# A nanobody on the surface of a zinc-ribbon protein

The surface this nanobody covered, on a zinc-ribbon domain-containing protein from Sphingomonadales, was built from strands, helices and the loops between them. Hydrophobic side chains, cysteines and a histidine clustered where strands met loops, and beside them ran a helical stretch flanked by arginines.

Target sequence: MSRYVDGIPVPTCVFEAAAWHQTVRIRCACGHTAFHDPHGLWWLCRCRHWDDGFRALVPRFYCTRCLASLRRKVRPASIDVAKASATIYLPMPPDRVWKSEIRRFRG

Starting nanobody sequence: QLQLVESGGGLVQAGGSMRLSCAASGSISNYLMGWHRQAPGKQRELVAAIYDDYTSYQDSVKGRFTISRDNTKNTVYLQMNSLKVEDTAVYYCARADSMAVDWDYWGQGTQVTVSS

Structure prediction before any mutation:
């Protein structure tokens, strides 16, 4: 379900972030922050059959800095959207799949 | 599709040294890279990991093994010193995307055999 703040849509899931071209920000309590391109992240969720809502995704991820520094899988503190440019690009969905999904979303 | 190719394995006497290389077909910058190993009859285990300037090691290899990388060559290294017979295993290079659930890409492995 899309929400709007001051006439601007506010994504609540990865698909919406991709539809509105918003970077997905994943933050750890240690201060590490990952900026994901939403399209590849959405495709990961689709292939794994995950709920792509931001709250539902938290337990699916771990902080790579903490794994490298502490050898422990620490879950992210939050997942949301940000204006920053993405630095992590996961494999993209096939073009036909993406176009079909976005068409259904926008009607 | 990212490809990872390990090299540098072989036969070495206990107490010796060996350097493994992992050449990636794409960028390794901003990704977690790791060396894993699997001895016969045992589970695959993480030996060393590197993300940016952060590194960590399995307790049994601390002080003996060093993970490093060269981002301009898209290559990760494992320097193994003071090798022991129990280090005998197939060594795998792997990449996990930032804050991913699992290791996403694996190499084919390179055999390291330490003889006494």
């Amino acid at each position: 379900m899309s929400r709007y703040v001051d006439g601007i849509p506010v994504p609540t899931c990865v698909f919406e972030a991709a539809a509105w071209h918003q970077t997905v920000r994943i933050r750890c309590a240690c201060g590490h922050t990952a900026f994901h391109d939403p399209h590849g992240l959405w495709w990961l969720c689709r292939c794994r059959h995950w709920d792509d809502g931001f709250r539902a995704l938290v337990p699916r991820f771990y902080c790579t800095r903490c794994l490298a520094s502490l050898r422990r899988k620490v879950r992210p503190a939050s997942i949301d959207v940000a204006k920053a440019s993405a630095t992590i690009y996961l494999p993209m969905p096939p073009d036909r799949v993406w176009k079909s999904e976005i068409r259904r979303f926008r009607g | 599709q990212l490809q990872l190719v390990e090299s540098g394995g072989g036969l070495v006497q206990a107490g010796g040294s060996m350097r493994l290389s992992c050449a990636a077909s794409g960028s390794i910058s901003n990704y977690l890279m790791g060396w894993h190993r699997q001895a016969p009859g045992k589970q695959r285990e993480l030996v060393a990991a590197i993300y940016d300037d952060y590194t960590s090691y399995q307790d049994s290899v601390k002080g003996r093994f060093t993970i490093s990388r060269d981002n301009t060559k898209n290559t990760v290294y494992l320097q193994m010193n003071s090798l022991k017979v129990e280090d005998t295993a197939v060594y795998y290079c792997a990449r996990a995307d930032s804050m991913a659930v699992d290791w996403d890409y694996w190499g084919q492995g390179t055999q390291v055999t330490v003889s006494s």

All structures and binding changes described here came from computer predictions, not lab measurements. Residues are numbered sequentially along each chain, without an antibody numbering scheme.

In the starting design, the nanobody's third binding loop, CDR3, placed Met99 among the target's strand and loop residues. Leu32 in CDR1 and Tyr51, Tyr54 and Ser56 in CDR2 lay along the target helix spanning Thr64 to Ser69. Each trial made one mutation in the running best, the top-ranked design up to that point.

## CDR3 against the strands

The first trial was M99F, which was predicted to leave the binder better able to bind the target. Met99 had lain against the target's Ile26, Arg27, Cys28, His32, Ala34, Phe61, Tyr62 and Cys63. Phenylalanine kept these neighbours except Tyr62, and also reached Thr33 and Pro76. Next door, the binder's Ser98 gained hydrogen bonds to the target's His32 and Thr64. A rigid, flat ring may have filled this largely hydrophobic pocket better than a flexible methionine, settling the adjacent backbone as well. M99F was carried forward.

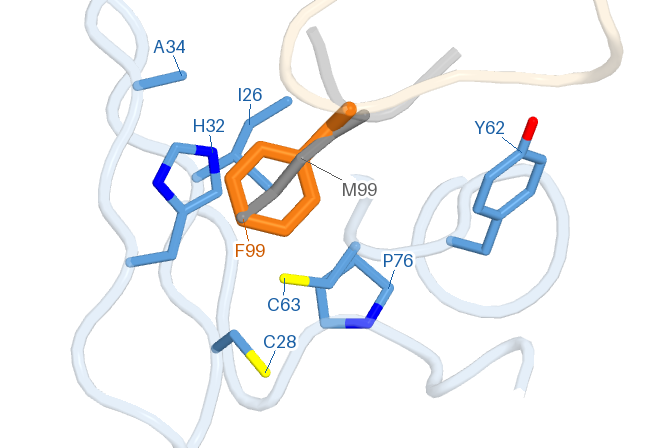
M99F among target residues including Ile26, His32, Cys63 and Pro76, with the old side chain in gray, the new one in orange and the target's residues in blue. Here and below, any dashes link polar atoms that lie close in one sampled model; the text counts only contacts that most of the models share.

Against the target, S98R made for a better binder in the predictions. The backbone at position 98 kept its hydrogen bonds to the target's His32 and Thr64. Serine's side-chain bond to His32 disappeared, and arginine instead rested against that histidine and the target's Ile88. Arginine carries a long hydrocarbon stem beneath its charged tip, and since no salt bridge appeared, reach and packing were the likelier benefits. The running best became M99F/S98R.

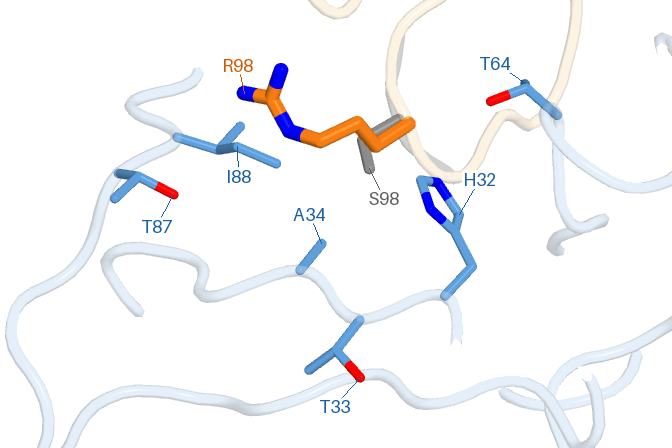
S98R beside the target's His32, Thr33, Ala34, Thr64 and Ile88.

The D97N variant's affinity for the target was estimated to be higher than that of the running best. Aspartate and asparagine both made a backbone hydrogen bond to the target's Thr64 and leaned on its Ile88, so this residue's contacts did not explain the gain. One possibility is that a neutral amide cost less than a charged carboxylate to hold beside a hydrophobic side chain. The mutation was kept, making M99F/S98R/D97N the running best.

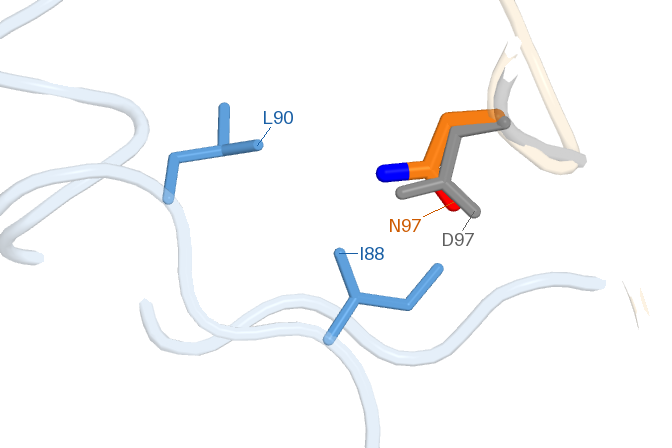
D97N near the target's Ile88 and Leu90.

## CDR2 by the end of the helix

The Q58D variant, set against the running best, was predicted to be a roughly equivalent binder. Gln58 had only grazed the target's Arg71, whereas aspartate settled against it and formed a salt bridge. Charge pairs on a protein surface often gain little, because both partners give up favorable interactions with water, and that may have applied here. Gln58 stayed.

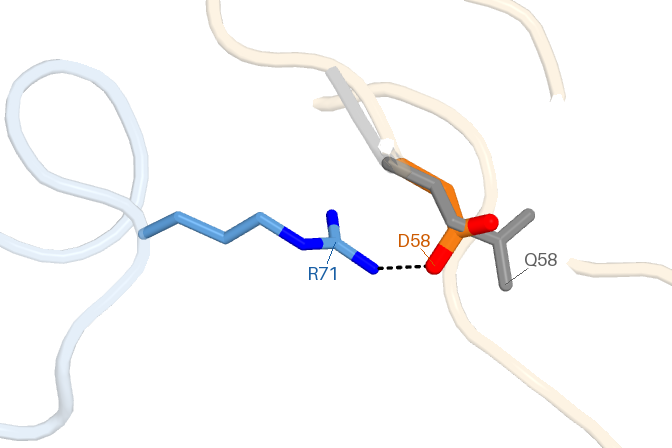
Q58D next to the target's Arg71.

What A49F produced was far weaker predicted binding. The binder's Ala49 had made only glancing contact with the target's Ala68, and with phenylalanine there, the nanobody could not be placed reliably on the target. The ring may have been too bulky for the space, either against the helix or within the nanobody itself. The mutation was dropped.

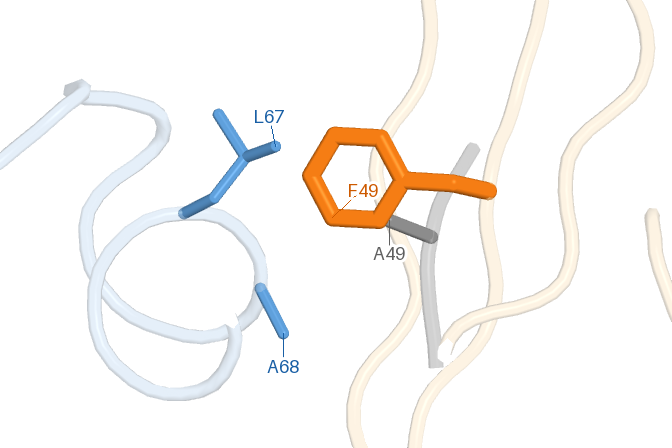
A49F with the target's Leu67 and Ala68.

## The middle of CDR3 and its pocket

Relative to the running best, A100D greatly weakened the modelled association with the target. Ala100 had sat against the target's Tyr62, with a hydrogen bond joining their backbones. The aspartate variant gave no trustworthy structure of the complex. Backbone pairing draws two chains close, which plausibly left little room or water for a larger, charged side chain. Ala100 was retained.

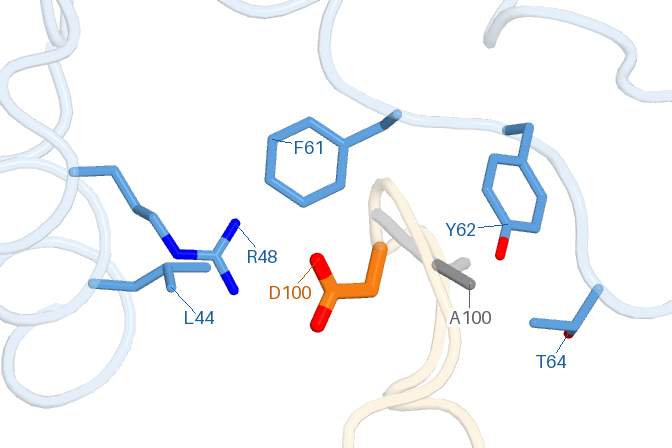
A100D near the target's Leu44, Arg48, Phe61 and Tyr62.

R98N was expected to leave the binder much less able to bind the target. In the running best, Arg98 by now lay against the target's Ala34 as well as His32 and Ile88, and its side chain hydrogen-bonded to the backbone of Thr33. Asparagine preserved the main-chain bonds to His32 and Thr64 but lost the Ala34 and Thr33 interactions, and the binder's Asn97 came away from Ile88. The shorter side chain apparently could not span the same stretch of strand, and the variant was set aside.

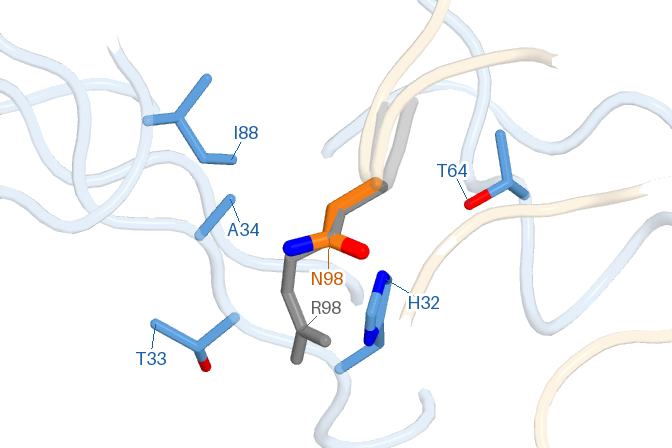
R98N alongside the target's His32, Thr33, Ala34 and Ile88.

F99V made for a far worse binder, as computed. Phe99 had reached across the pocket to the target's Ile26, Phe61 and Pro76, while the valine complex was too uncertain for its contacts to be read. Valine is hydrophobic but short, and it branches close to the backbone, which suggested that greasiness alone was not enough here. It was not kept.

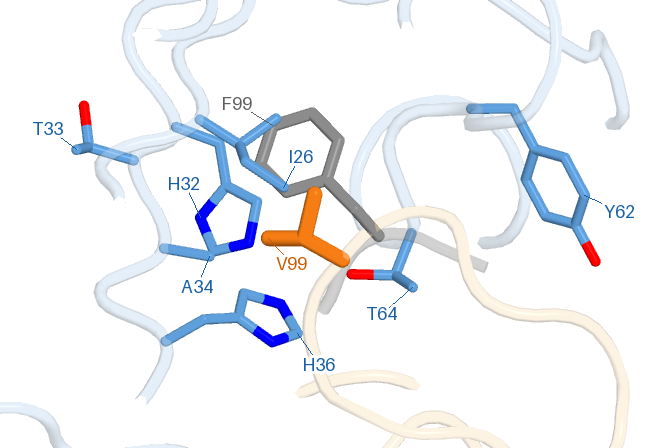
F99V among the target's Ile26, His32, Ala34 and Tyr62.

The F99L variant's affinity was estimated to be much lower than that of the running best. Leucine still touched the target's Ile26, His32, Thr33, Ala34 and Cys63, but no longer Arg27, Cys28, Phe61 or Pro76. The binder's Arg98 also slipped off Ala34 and Ile88 and came near the target's Arg65, a like charge. An incompletely filled pocket seemed to unsettle the neighbouring residue too. Phe99 remained.

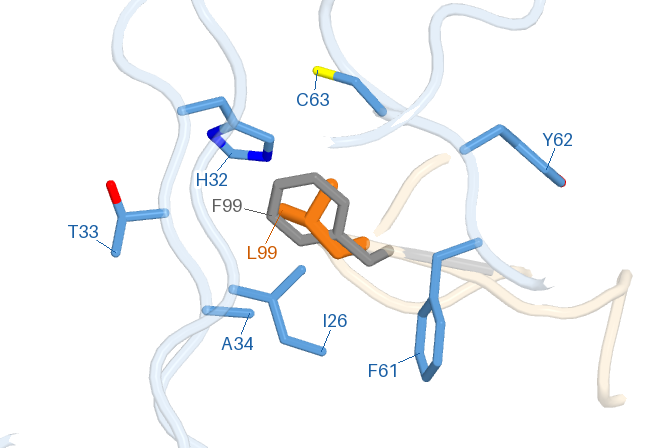
F99L with the target's Ile26, His32, Ala34, Phe61 and Cys63.

Set against the running best, the F99D variant was predicted to be a far weaker binder. No dependable arrangement of the complex emerged to compare with phenylalanine's extensive packing. Aspartate removed the ring and offered a negative charge to a mostly nonpolar site, where shedding its water would probably be costly. The mutation was discarded.

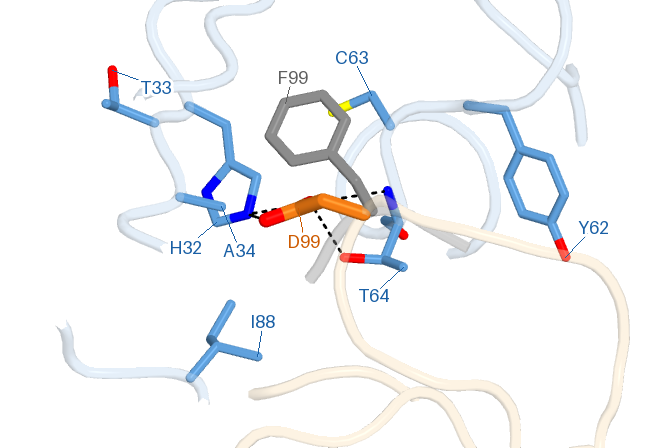
F99D near the target's His32, Ala34, Tyr62 and Cys63.

What F99P produced was much weaker modelled binding. Proline kept only the target's Ile26 and Phe61 from the ring's old neighbours, and picked up His36. Elsewhere, the binder's Asn97 lost its hold on the target's Thr64 and Ile88, and its framework residue Leu46 left the target's Leu67. New contacts from the binder's Tyr51 to His32 and Thr64 evidently did not compensate. Proline restricts the backbone and lacks an amide hydrogen, so it may have reshaped the loop besides underfilling the pocket. The running best was unchanged.

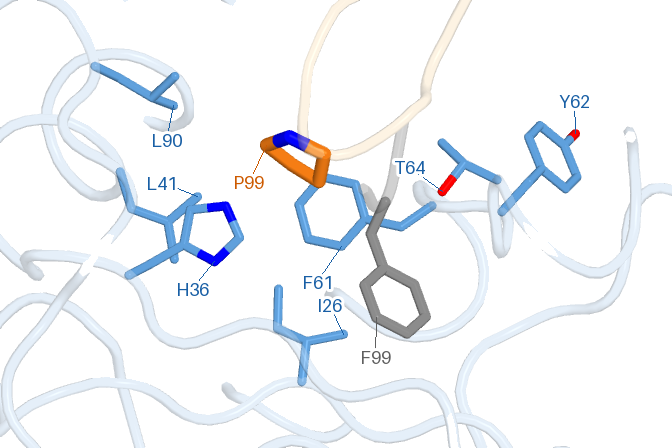
F99P among target residues including Ile26, His36, Phe61 and Thr64.

Relative to the running best, R98H weakened the predicted association, though less severely than R98N had. Histidine kept the backbone hydrogen bonds and still lay against the target's His32, Ala34 and Ile88, but the bond to Thr33's backbone was missing. Taken with the asparagine result, this suggested that both broad packing and a far-reaching hydrogen bond donor contributed at position 98. Arginine stayed.

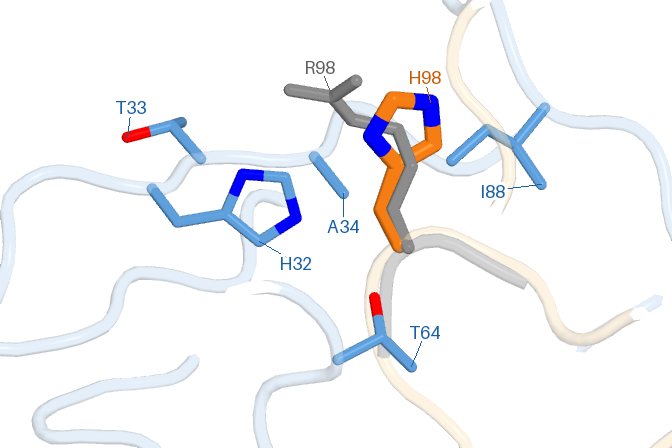
R98H beside the target's His32, Thr33, Ala34 and Ile88.

## The CDR2 rim

The Y57K variant was predicted to be about as able to bind the target as the running best. Tyrosine and lysine alike only brushed the target's Arg71. With so little contact, neither the loss of the ring nor the added positive charge seemed to register. The mutation was not carried forward.

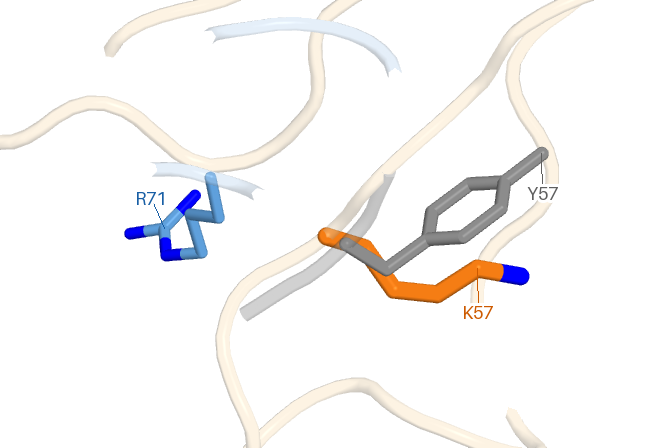
Y57K near the target's Arg71.

T55V made for an essentially unchanged binder in the calculations. Valine has nearly the shape of threonine, with a methyl in place of the hydroxyl, and both merely skimmed the target's Ala68. The hydroxyl probably did little at the interface. Thr55 was left in place.

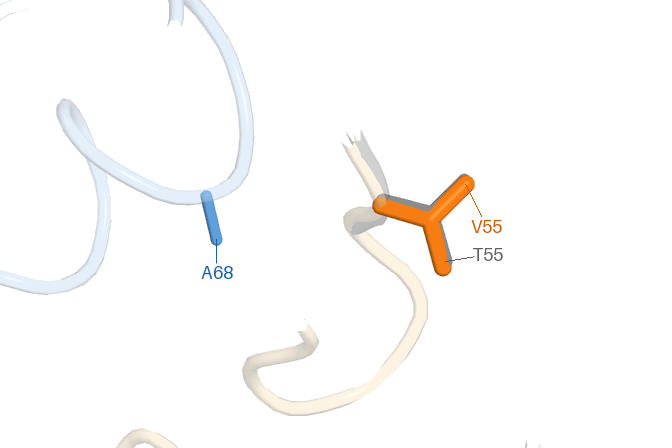
T55V next to the target's Ala68.

## CDR3 along the target's Phe61 and Tyr62

The F99Y variant's affinity was estimated to be far lower than that of the running best. Tyrosine adds only a hydroxyl to phenylalanine, yet it lost all the old pocket contacts except the target's Phe61 and lay against Leu44 instead. The binder's Asn97 parted from the target's Thr64 and Ile88, and Arg98 lost its bond to Thr33. The pocket may have had neither room nor a hydrogen bond partner for a polar tip. The variant was dropped.

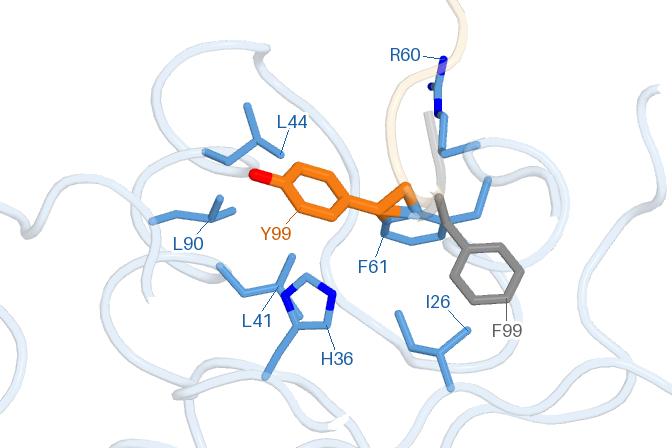
F99Y, with the old binder laid onto the new pose, among target residues including Ile26, His36, Leu44 and Phe61.

Relative to the running best, D102G weakened the computed association with the target. Asp102 had formed a salt bridge with the target's Arg48, whereas glycine made only faint contact with Tyr62, and the binder's Asn97 lost its packing on Ile88. Unlike the charge pair at position 58, this one appeared to matter, although glycine's added flexibility could also have loosened the loop. Asp102 was kept.

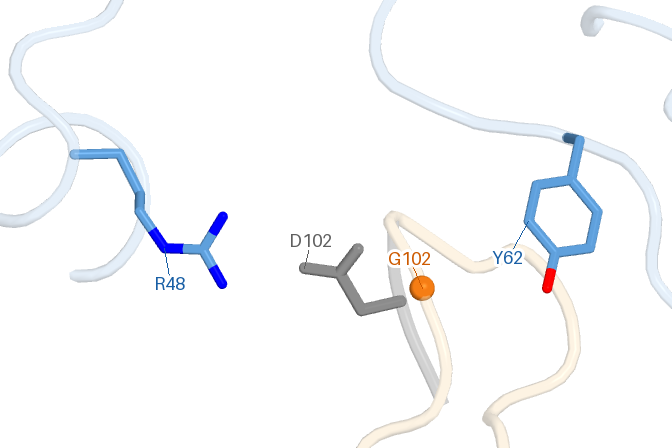
D102G with the target's Arg48 and Tyr62.

## The whole interface

The best design overall was M99F/S98R/D97N. It was predicted to bind far better than the starting design, and its interface was modelled with confidence.

Final nanobody sequence: QLQLVESGGGLVQAGGSMRLSCAASGSISNYLMGWHRQAPGKQRELVAAIYDDYTSYQDSVKGRFTISRDNTKNTVYLQMNSLKVEDTAVYYCARANRFAVDWDYWGQGTQVTVSS

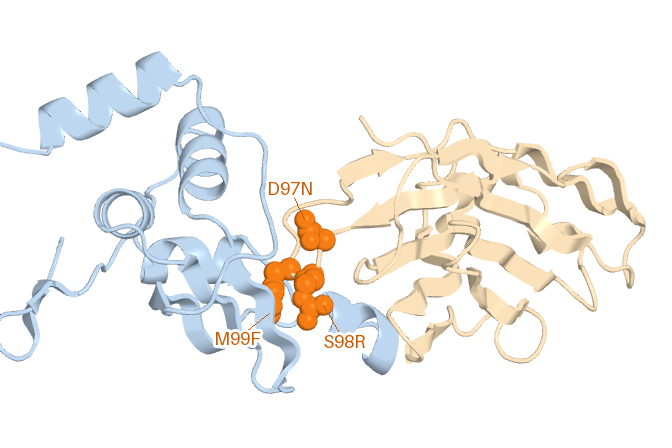
The final complex, with the target in pale blue, the binder in pale orange and the side chains from M99F/S98R/D97N as orange spheres.

The predictions favored a binder anchored through CDR3. Position 99 called for phenylalanine, a flat, nonpolar ring filling the pocket formed by target residues such as Ile26, Cys28, Phe61 and Pro76. Methionine ranked lower, while valine, leucine, proline, aspartate and even tyrosine fell far behind. Position 98 did best with arginine, long enough to lie across the target's His32, Ala34 and Ile88 and bond to Thr33's backbone. Neutral asparagine was preferred to aspartate at 97, small alanine to aspartate at 100, and an aspartate facing the target's Arg48 to glycine at 102.

Along the target's helix, the binder's Leu32, Leu46, Tyr51, Tyr54 and Ser56 supplied the remaining contacts, though no trial tested them. Rim positions 55, 57 and 58 each tolerated the one substitution tried, without gain. The changes to avoid, by these predictions, were a bulky ring at 49, a negative charge at 99 or 100, a shorter side chain at 98, and any of the tested departures from phenylalanine at 99.